# Shaping a minibinder against uridine kinase

The target is a uridine kinase from the Terrabacteria group, possibly just one domain of that protein. The binding site is mostly helical, with contributions from strands and loops, and it mixes hydrophobic side chains with polar and acidic ones.

Target sequence: MKRDWCVLLIGGASGSGKTCVSYPIAKLYDVNLIEADDFQVFLEAVSTPEQQPEIHYWDTHPDWQLEGAEATVGQLIDVGRAFIPGLEAVIINHIESDMPVVIEGDFILPELCSLFDGSKVKSVFIHEPSREQILNNFLAREPDYGLQEYRTDVSHKYGNWLAAECSRYGIPVIESKPWNTVIDRILSM

The binder has 67 residues arranged in three helices.

Starting binder: MPRRLTDDEREELLAFLRDPFDENFGYRYDDHSDDQLDHVVRVAARAIEAMIERGNFDADAVIEIIR

Computed backbone of the complex, before any changes:
């Protein structure tokens, strides 16, 4: 498969299917895959809540669901902003080392993607506009948790916010359905 | 101007990051080679160093936590 990027950024809210497309795409191009959300563990481990309250939010707010879905979306955005300096450095390091990679994650913001001119970095966001589809995706993935209404509300709102931000920055948004064409649609961007 | 990590401090950071990574992500990387896992830890260390250089993290505070 011919590749015209060094770094491919794949964003999207939880329940949108971005991980399901990211692994096959990384395998198709024979490149490494980084799940950016893993960095949250590393950044938490080397900091305190006083230093990085956004990164430590869920540890310091065990009742976060009581604040409402809009508030939770706001915290996801704040975490994504806190990640920008580190993720930017990771992207630059891969470009400078000529080490191709797919980076996927919930906390990849369109703002981060906008820092790059597209010559070496390509970005795409996976969007599921149907709340009902997101709810069913979580149920299929985690059947023992039942219907995850709150998590679905958060992901639906966050996914819509991400799509609107992508529009502002001119970043491609690919709807997850139909599933049998989603990878081909990403590859044909 | 934020101070940078020394080479010895960078090695301490790399050693430290392996423990939280294995505890939290071992099941996700069961089929990954040692080289692939080493790459993720080195990438994380580079991100942390960049945040120190930008002033987002304090080098002395990071070193105090990992020691």
């Amino acid at each position: 498969m011919k590749r015209d990027w060094c770094v491919l950024l794949i964003g999207g809210a939880s329940g949108s299917g971005k991980t399901c497309v990211s692994y096959p795409i990384a395998k198709l191009y024979d490149v490494n895959l980084i799940e950016a959300d893993d960095f949250q563990v590393f950044l938490e481990a080397v900091s305190t809540p006083e230093q990085q309250p956004e990164i430590h939010y869920w540890d310091t707010h065990p009742d976060w669901q009581l604040e409402g879905a809009e508030a939770t979306v706001g915290q996801l955005i704040d975490v994504g902003r806190a990640f920008i300096p580190g993720l930017e450095a990771v992207i630059i390091n891969h470009i400078e080392s000529d080490m191709p990679v797919v980076i996927e994650g919930d906390f990849i913001l369109p703002e981060l993607c906008s820092l790059f001119d597209g010559s070496k970095v390509k970005s795409v966001f996976i969007h599921e506009p149907s709340r009902e589809q997101i709810l069913n995706n979580f149920l299929a993935r985690e059947p023992d948790y039942g219907l995850q209404e709150y998590r679905t509300d958060v992901s639906h709102k966050y996914g819509n916010w991400l799509a609107a931000e992508c529009s502002r920055y001119g970043i491609p948004v690919i709807e997850s359905k139909p599933w049998n064409t989603v990878i081909d649609r990403i590859l044909s961007m | 101007m934020p101070r940078r990590l020394t080479d010895d401090e960078r090695e301490e950071l790399l050693a430290f990051l392996r423990d939280p990574f294995d505890e939290n992500f071992g099941y996700r990387y069961d089929d990954h080679s040692d080289d692939q896992l080493d790459h993720v830890v080195r990438v994380a260390a580079r991100a942390i160093e960049a945040m120190i250089e930008r002033g987002n993290f304090d080098a002395d505070a990071v070193i105090e936590i990992i020691r």

Every structure here is a prediction, and every outcome is computed from those structures rather than measured. Each design makes substitutions in the binder and is compared with the parent sequence, the best one so far.

## 1. F25->A and F57->N

Binder F25, in helix 1, rests on target V41. F57, in the loop before helix 3, lies against target L43, V46, S47 and Q52. Replacing both is predicted to be strongly deleterious, so the parent sequence stays.

Neither new residue holds a steady contact, the binder shifts, and its R54 loses a salt bridge to target E88. Removing two aromatic rings probably strips away too much hydrophobic contact, though their shares cannot be separated.

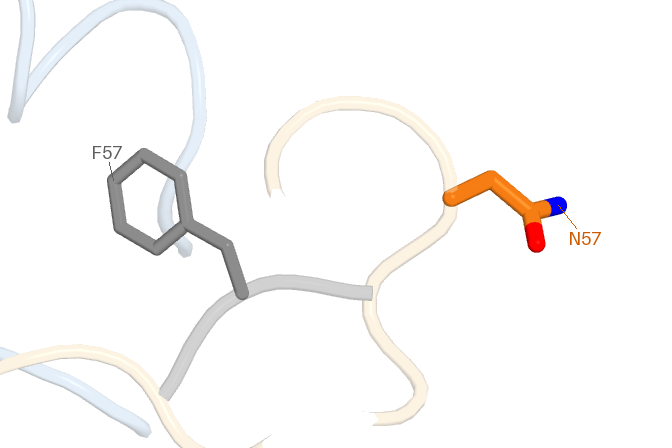
F57->N, with the old binder laid onto the new pose and no target residue near enough to draw; close-ups show old side chains in gray, new ones in orange and target residues in blue. Dashes in these pictures mark polar contacts in a single prediction; the text follows the consensus of the predictions, so the two can differ.

## 2. L17->A, A47->Y and R54->Y

L17 in helix 1 touches target F42. In helix 2, A47 sits against target G86, while R54 contacts target P85 and pairs with E88. This design comes out behind in the prediction and is dropped.

A17 still reaches F42. Y47 spreads across target F39, L43, G86, L87 and V90 and hydrogen-bonds to the F83 backbone, while Y54 keeps P85 but loses the salt bridge. That loss, the shorter residue at 17 or the cost of burying a hydroxyl may outweigh the added packing.

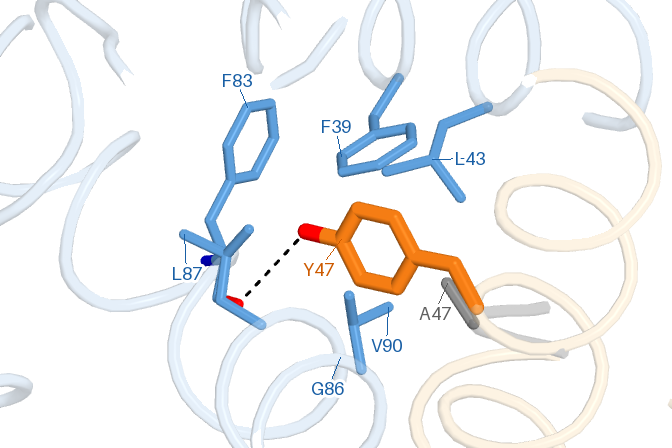
A47->Y with target F39, L43, F83, G86, L87 and V90.

## 3. A50->Y

A50, in helix 2, only grazes target P85 and A89. With tyrosine here the design is predicted to bind better, and it becomes the parent sequence.

Y50 lies against A89. Elsewhere, binder H32 gains a hydrogen bond to target D38, H39 meets target H94 and I48 meets target L43. The benefit belongs to this substitution, but it may come from a subtle reseating of the binder as much as from the ring's own contact.

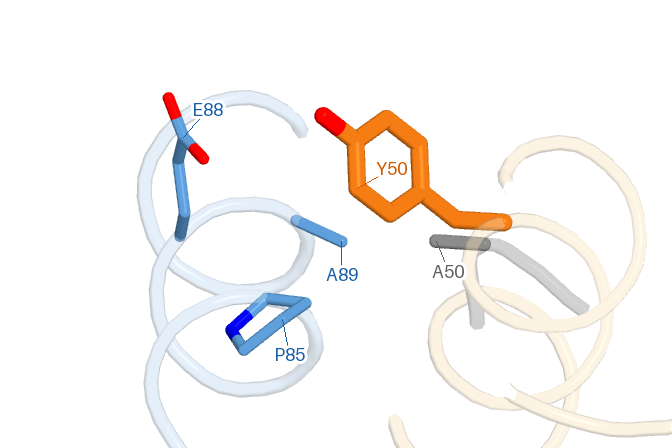
A50->Y with target P85, E88 and A89.

## 4. P20->V, H39->Y and R54->H

P20 in helix 1 has no consistent partner. H39 in helix 2 touches target I34 and hydrogen-bonds to H94, and R54 now only brushes target E88. The combination outperforms the parent sequence in silico and replaces it.

V20 settles on target F42 and A45, and neighbouring binder residues F21 and N24 gain target F42 and V41, respectively. Y39 keeps I34 and the hydrogen bond and adds target N32, while H54 makes no steady contact. Exchanging proline for a hydrophobic residue with a backbone NH may help seat helix 1, but no substitution is isolated.

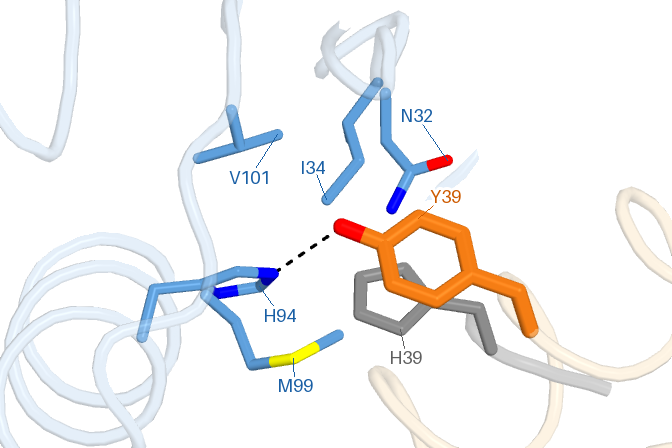
H39->Y with target N32, I34, H94, M99 and V101.

## 5. R28->K

R28, in helix 1, forms salt bridges with target E35 and D38. The change to lysine is predicted to be neutral, and arginine is retained.

K28 makes both salt bridges too, suggesting that either long, positive side chain can serve this acidic pair.

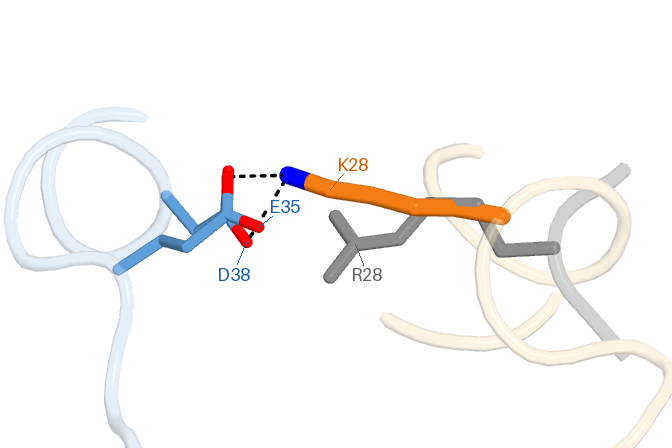
R28->K with target E35 and D38.

## 6. L13->E, F16->L and N56->P

In helix 1, L13 skims target V46 and F16 covers target A45 and V46. N56, in the loop after helix 2, touches target P85. The design underperforms in silico and is set aside.

E13 finds no steady partner, L16 hardly reaches A45 and V46, and P56 contacts target Q52 instead. Thinner coverage of the hydrophobic patch is a plausible cause, although proline could also constrain the loop unfavorably.

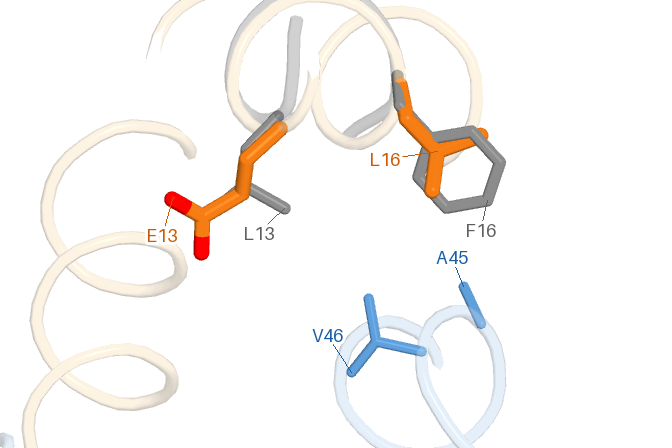
F16->L and L13->E with target A45 and V46.

## 7. N56->M, F57->M and V62->F

N56 touches target P85, F57 spans target L43, V46, S47 and Q52, and V62 in helix 3 meets target V46. Predicted binding is much worse, leaving the parent sequence in place.

M56 and F62 keep their predecessors' partners, but M57 retains only V46. As in design 1, a large setback accompanies loss of the ring at 57. Flexible methionine seems a poor replacement for that broad surface, though bulk at 62 may contribute.

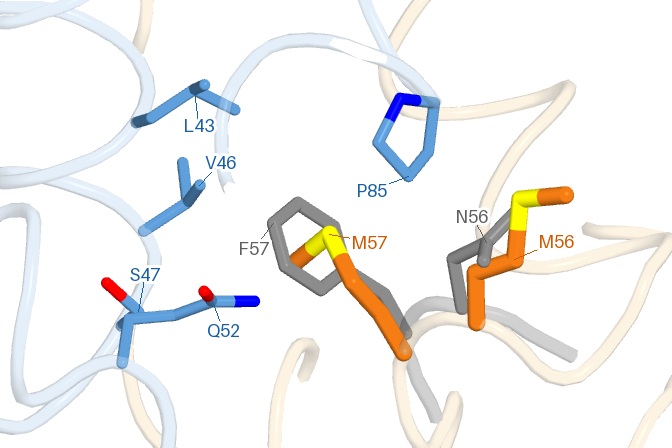
F57->M and N56->M with target L43, V46, S47, Q52 and P85.

## 8. F16->M, A47->Y and I66->F

F16 covers target A45 and V46, A47 now touches target F39, and I66 in helix 3 grazes target V46. Together the substitutions are predicted to be deleterious, and none is kept.

M16 holds only A45, and F66 has no steady contact. Y47 repeats its extensive packing and its hydrogen bond to the target F83 backbone, while binder M51 loses target L43. Reduced coverage of V46 could be responsible, or tyrosine may fit awkwardly despite its contacts.

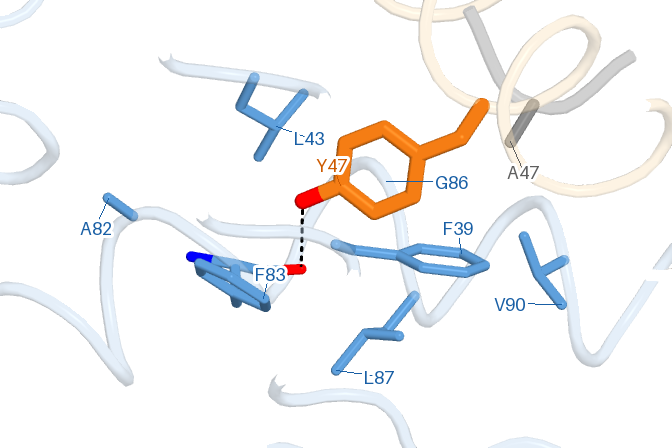
A47->Y with target F39, L43, A82, F83, G86, L87 and V90.

## 9. H32->Y, A47->F and M51->L

H32, in the loop after helix 1, currently has no steady partner. A47 touches target F39, and M51 in helix 2 lies on target L43, P85 and G86. This design comes out ahead in the prediction and becomes the parent sequence.

F47 occupies the pocket formed by target F39, L43, F83, G86, L87 and V90. L51 preserves methionine's contacts, and Y32 hydrogen-bonds to target Y23. A nonpolar ring plausibly suits this greasy pocket. Both Y47 designs carried other substitutions, however, so they do not establish that the hydroxyl is harmful.

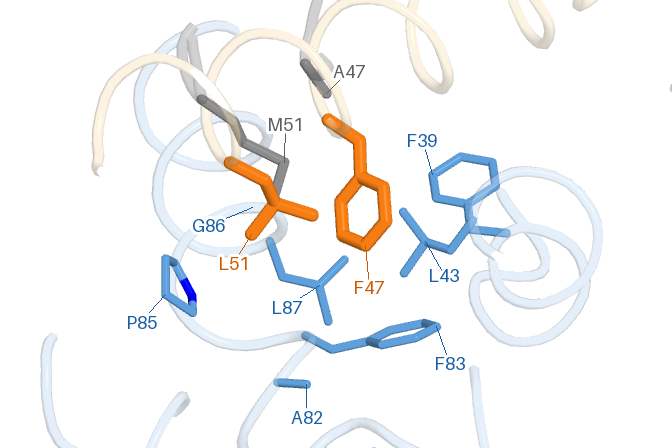
A47->F and M51->L with target F39, L43, A82, F83, P85, G86 and L87.

## 10. F16->Y

F16 rests on target A45 and V46. Adding a hydroxyl leaves predicted binding about the same, so the parent sequence is unchanged.

Y16 keeps both contacts and hydrogen-bonds to the A45 backbone. The new bond may merely repay the cost of taking those polar groups away from water.

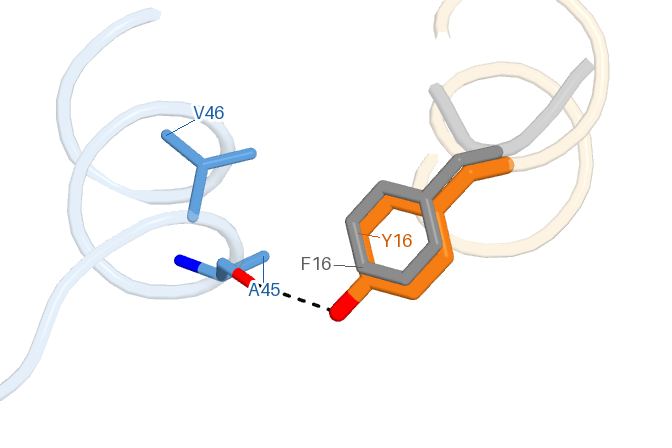
F16->Y with target A45 and V46.

## 11. V20->P, F47->V and V62->L

V20 contacts target F42 and A45, F47 fills the pocket between target F39 and L87, and V62 touches target V46. The design falls behind in the prediction and is discarded.

P20 loses its contacts, and binder F21 and N24 release target F42 and V41. V47 reaches only target G86 and V90, while L62 still meets V46. Undoing the packing at 20 and 47 probably explains the decline.

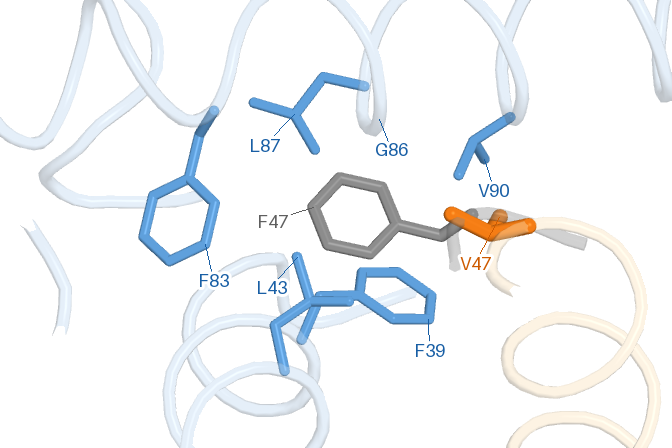
F47->V with target F39, L43, F83, G86, L87 and V90.

## 12. V62->Y and I65->D

Both helix 3 residues lie on target V46, and I65 also touches target S47. The pair underperforms badly in silico and is not carried forward.

Y62 stays on V46, but D65 leaves both partners and only brushes target T48. A short, charged side chain is likely a poor cover for this hydrophobic spot. Crowding at 62 is also possible, since design 7 had a ring there too.

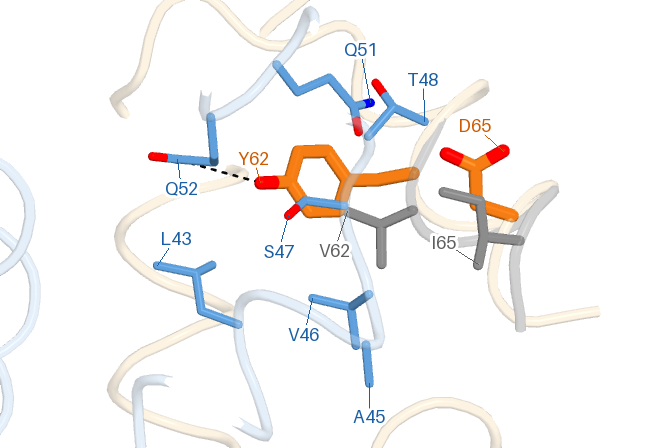
I65->D and V62->Y with target L43, A45, V46, S47, T48, Q51 and Q52.

## 13. R28->N and L51->T

R28 pairs with target E35 and D38, while L51 contacts target L43, P85 and G86. These substitutions are predicted to be highly deleterious, and the parent sequence stands.

N28 loses both salt bridges, T51 scarcely reaches G86, and binder F47 loses target V90. Charge pairing and hydrophobic packing disappear together, so either or both could account for the result.

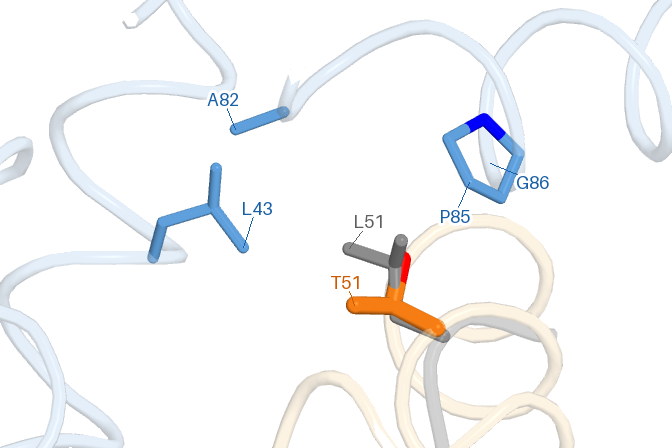
L51->T with target L43, A82, P85 and G86.

## 14. F25->L and N56->S

F25 now lies against target D38, V41 and F42, and N56 makes a backbone hydrogen bond with target Q52. The design is predicted to bind better and is adopted as the parent sequence.

L25 and S56 keep the same partners, so the contacts do not explain the gain. The smaller side chains might simply fit with less strain.

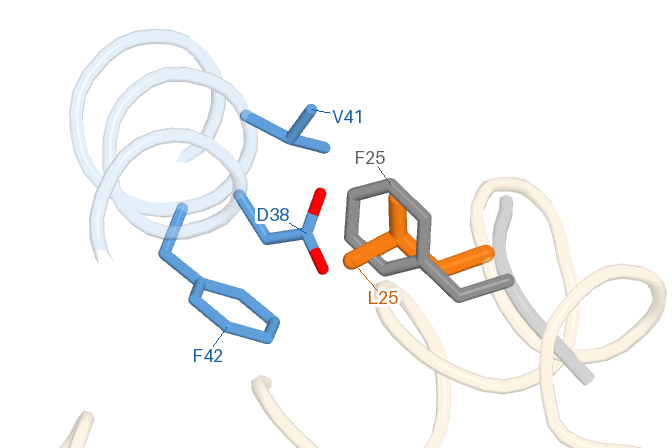
F25->L with target D38, V41 and F42.

## 15. F16->Y and Y50->G

F16 covers target A45 and V46, and Y50 lies on target P85 and A89. The prediction puts this design level with the parent sequence, which is kept.

Y16 again bonds to the A45 backbone. G50 makes only glancing contacts, but binder R46 gains target A89 and V90, perhaps compensating. Despite its benefit in design 3, the ring at 50 appears dispensable in this background.

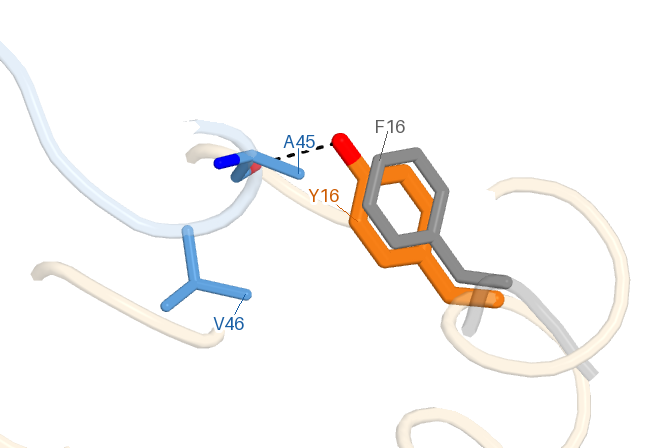
F16->Y with target A45 and V46.

## 16. F16->Y

F16, still on target A45 and V46, is now replaced alone in the parent sequence carrying L25 and S56. The effect is predicted to be neutral, and phenylalanine stays.

Y16 reproduces the packing and backbone hydrogen bond of design 10. This also suggests that it was not masking a large penalty from G50 in design 15.

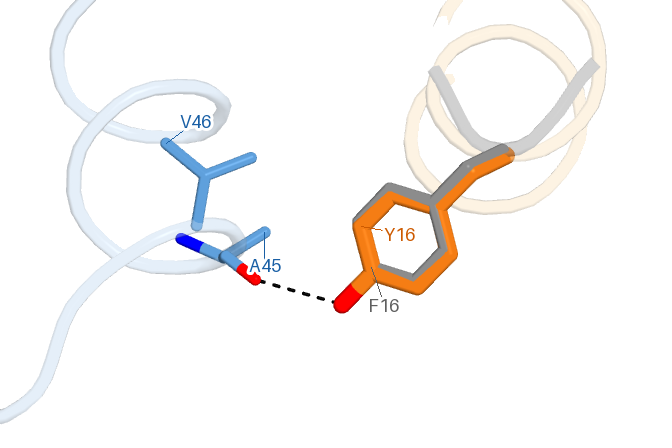
F16->Y with target A45 and V46.

## 17. L25->Y, F47->I and I65->E

L25 touches target D38, V41 and F42, F47 occupies its hydrophobic pocket, and I65 lies on target V46 and S47. This design comes out far behind in the prediction and is dropped.

Y25 loses F42, and I47 loses target L43, F83 and L87. E65 keeps its partners but places a charge beside V46. Binder Y29 and Y32 also lose hydrogen bonds to target D38 and Y23. An underfilled pocket and an acid at 65 echo designs 11 and 12, making both reasonable suspects.

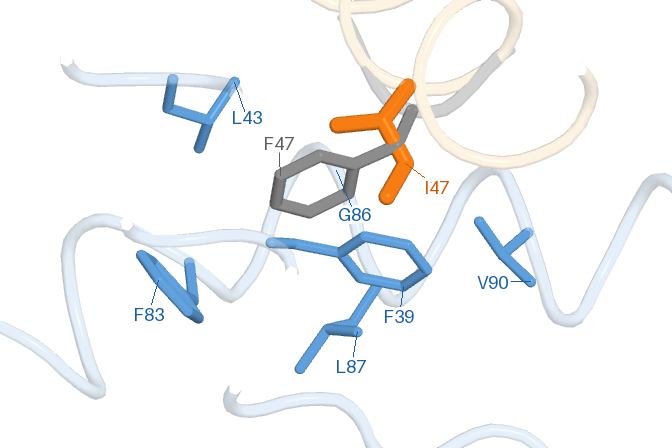
F47->I with target F39, L43, F83, G86, L87 and V90.

## 18. F16->Y, V43->Q and Y50->G

F16 covers target A45 and V46, V43 in helix 2 contacts target I34, F39, V90 and H94, and Y50 rests on target P85 and A89. The design performs about equally in silico, so the parent sequence remains.

Y16 and G50 behave as in design 15, and Q43 keeps every partner except V90. Glutamine's methylene groups may supply enough packing, with its amide tolerated near the polar H94.

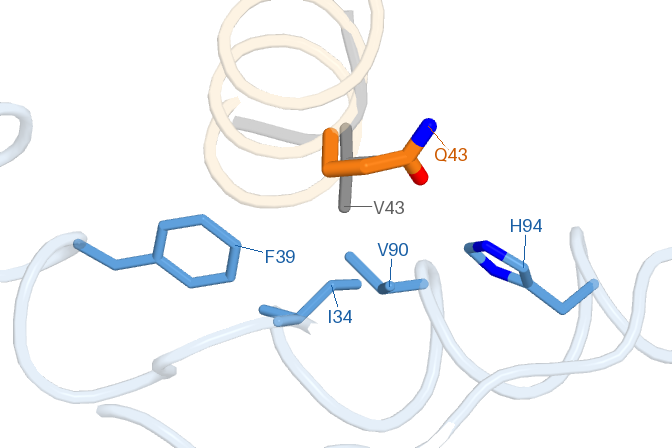
V43->Q with target I34, F39, V90 and H94.

## What this target wants from a binder

The best sequence is design 14, which has a confidently modelled interface and is predicted to bind far better than the start. It carries P20->V, F25->L, H32->Y, H39->Y, A47->F, A50->Y, M51->L, R54->H and N56->S.

Final binder: MPRRLTDDEREELLAFLRDVFDENLGYRYDDYSDDQLDYVVRVAARFIEYLIEHGSFDADAVIEIIR

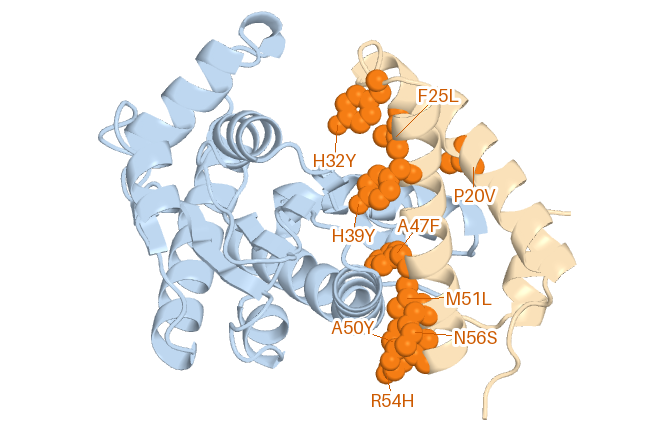
The final complex, with the target pale blue, the binder pale orange and side chains that differ from the start as orange spheres.

The predictions favor broad hydrophobic coverage, though most positions were changed only in combination. Binder position 47 suits phenylalanine in the pocket around target F39, L43 and L87, with leucine or methionine beside it at 51. Target A45 and V46 are best covered by phenylalanine or tyrosine at 16, with F57, V62 and I65 closing around V46. Nonpolar V20 and L25 cover target F42.

Around this core, the predictions favor arginine or lysine at 28 for target E35 and D38, and the best design uses Y32 and Y39 to hydrogen-bond with target Y23 and H94. Positions 43 and 50 appear more forgiving.

The changes to avoid are those that accompany predicted losses: removing the ring at 16 or 57, valine or isoleucine at 47, proline at 20, short polar residues at 28 or 51, rings at 62 and acids at 65. An extra hydrogen bond alone, as Y16 shows, need not improve predicted binding.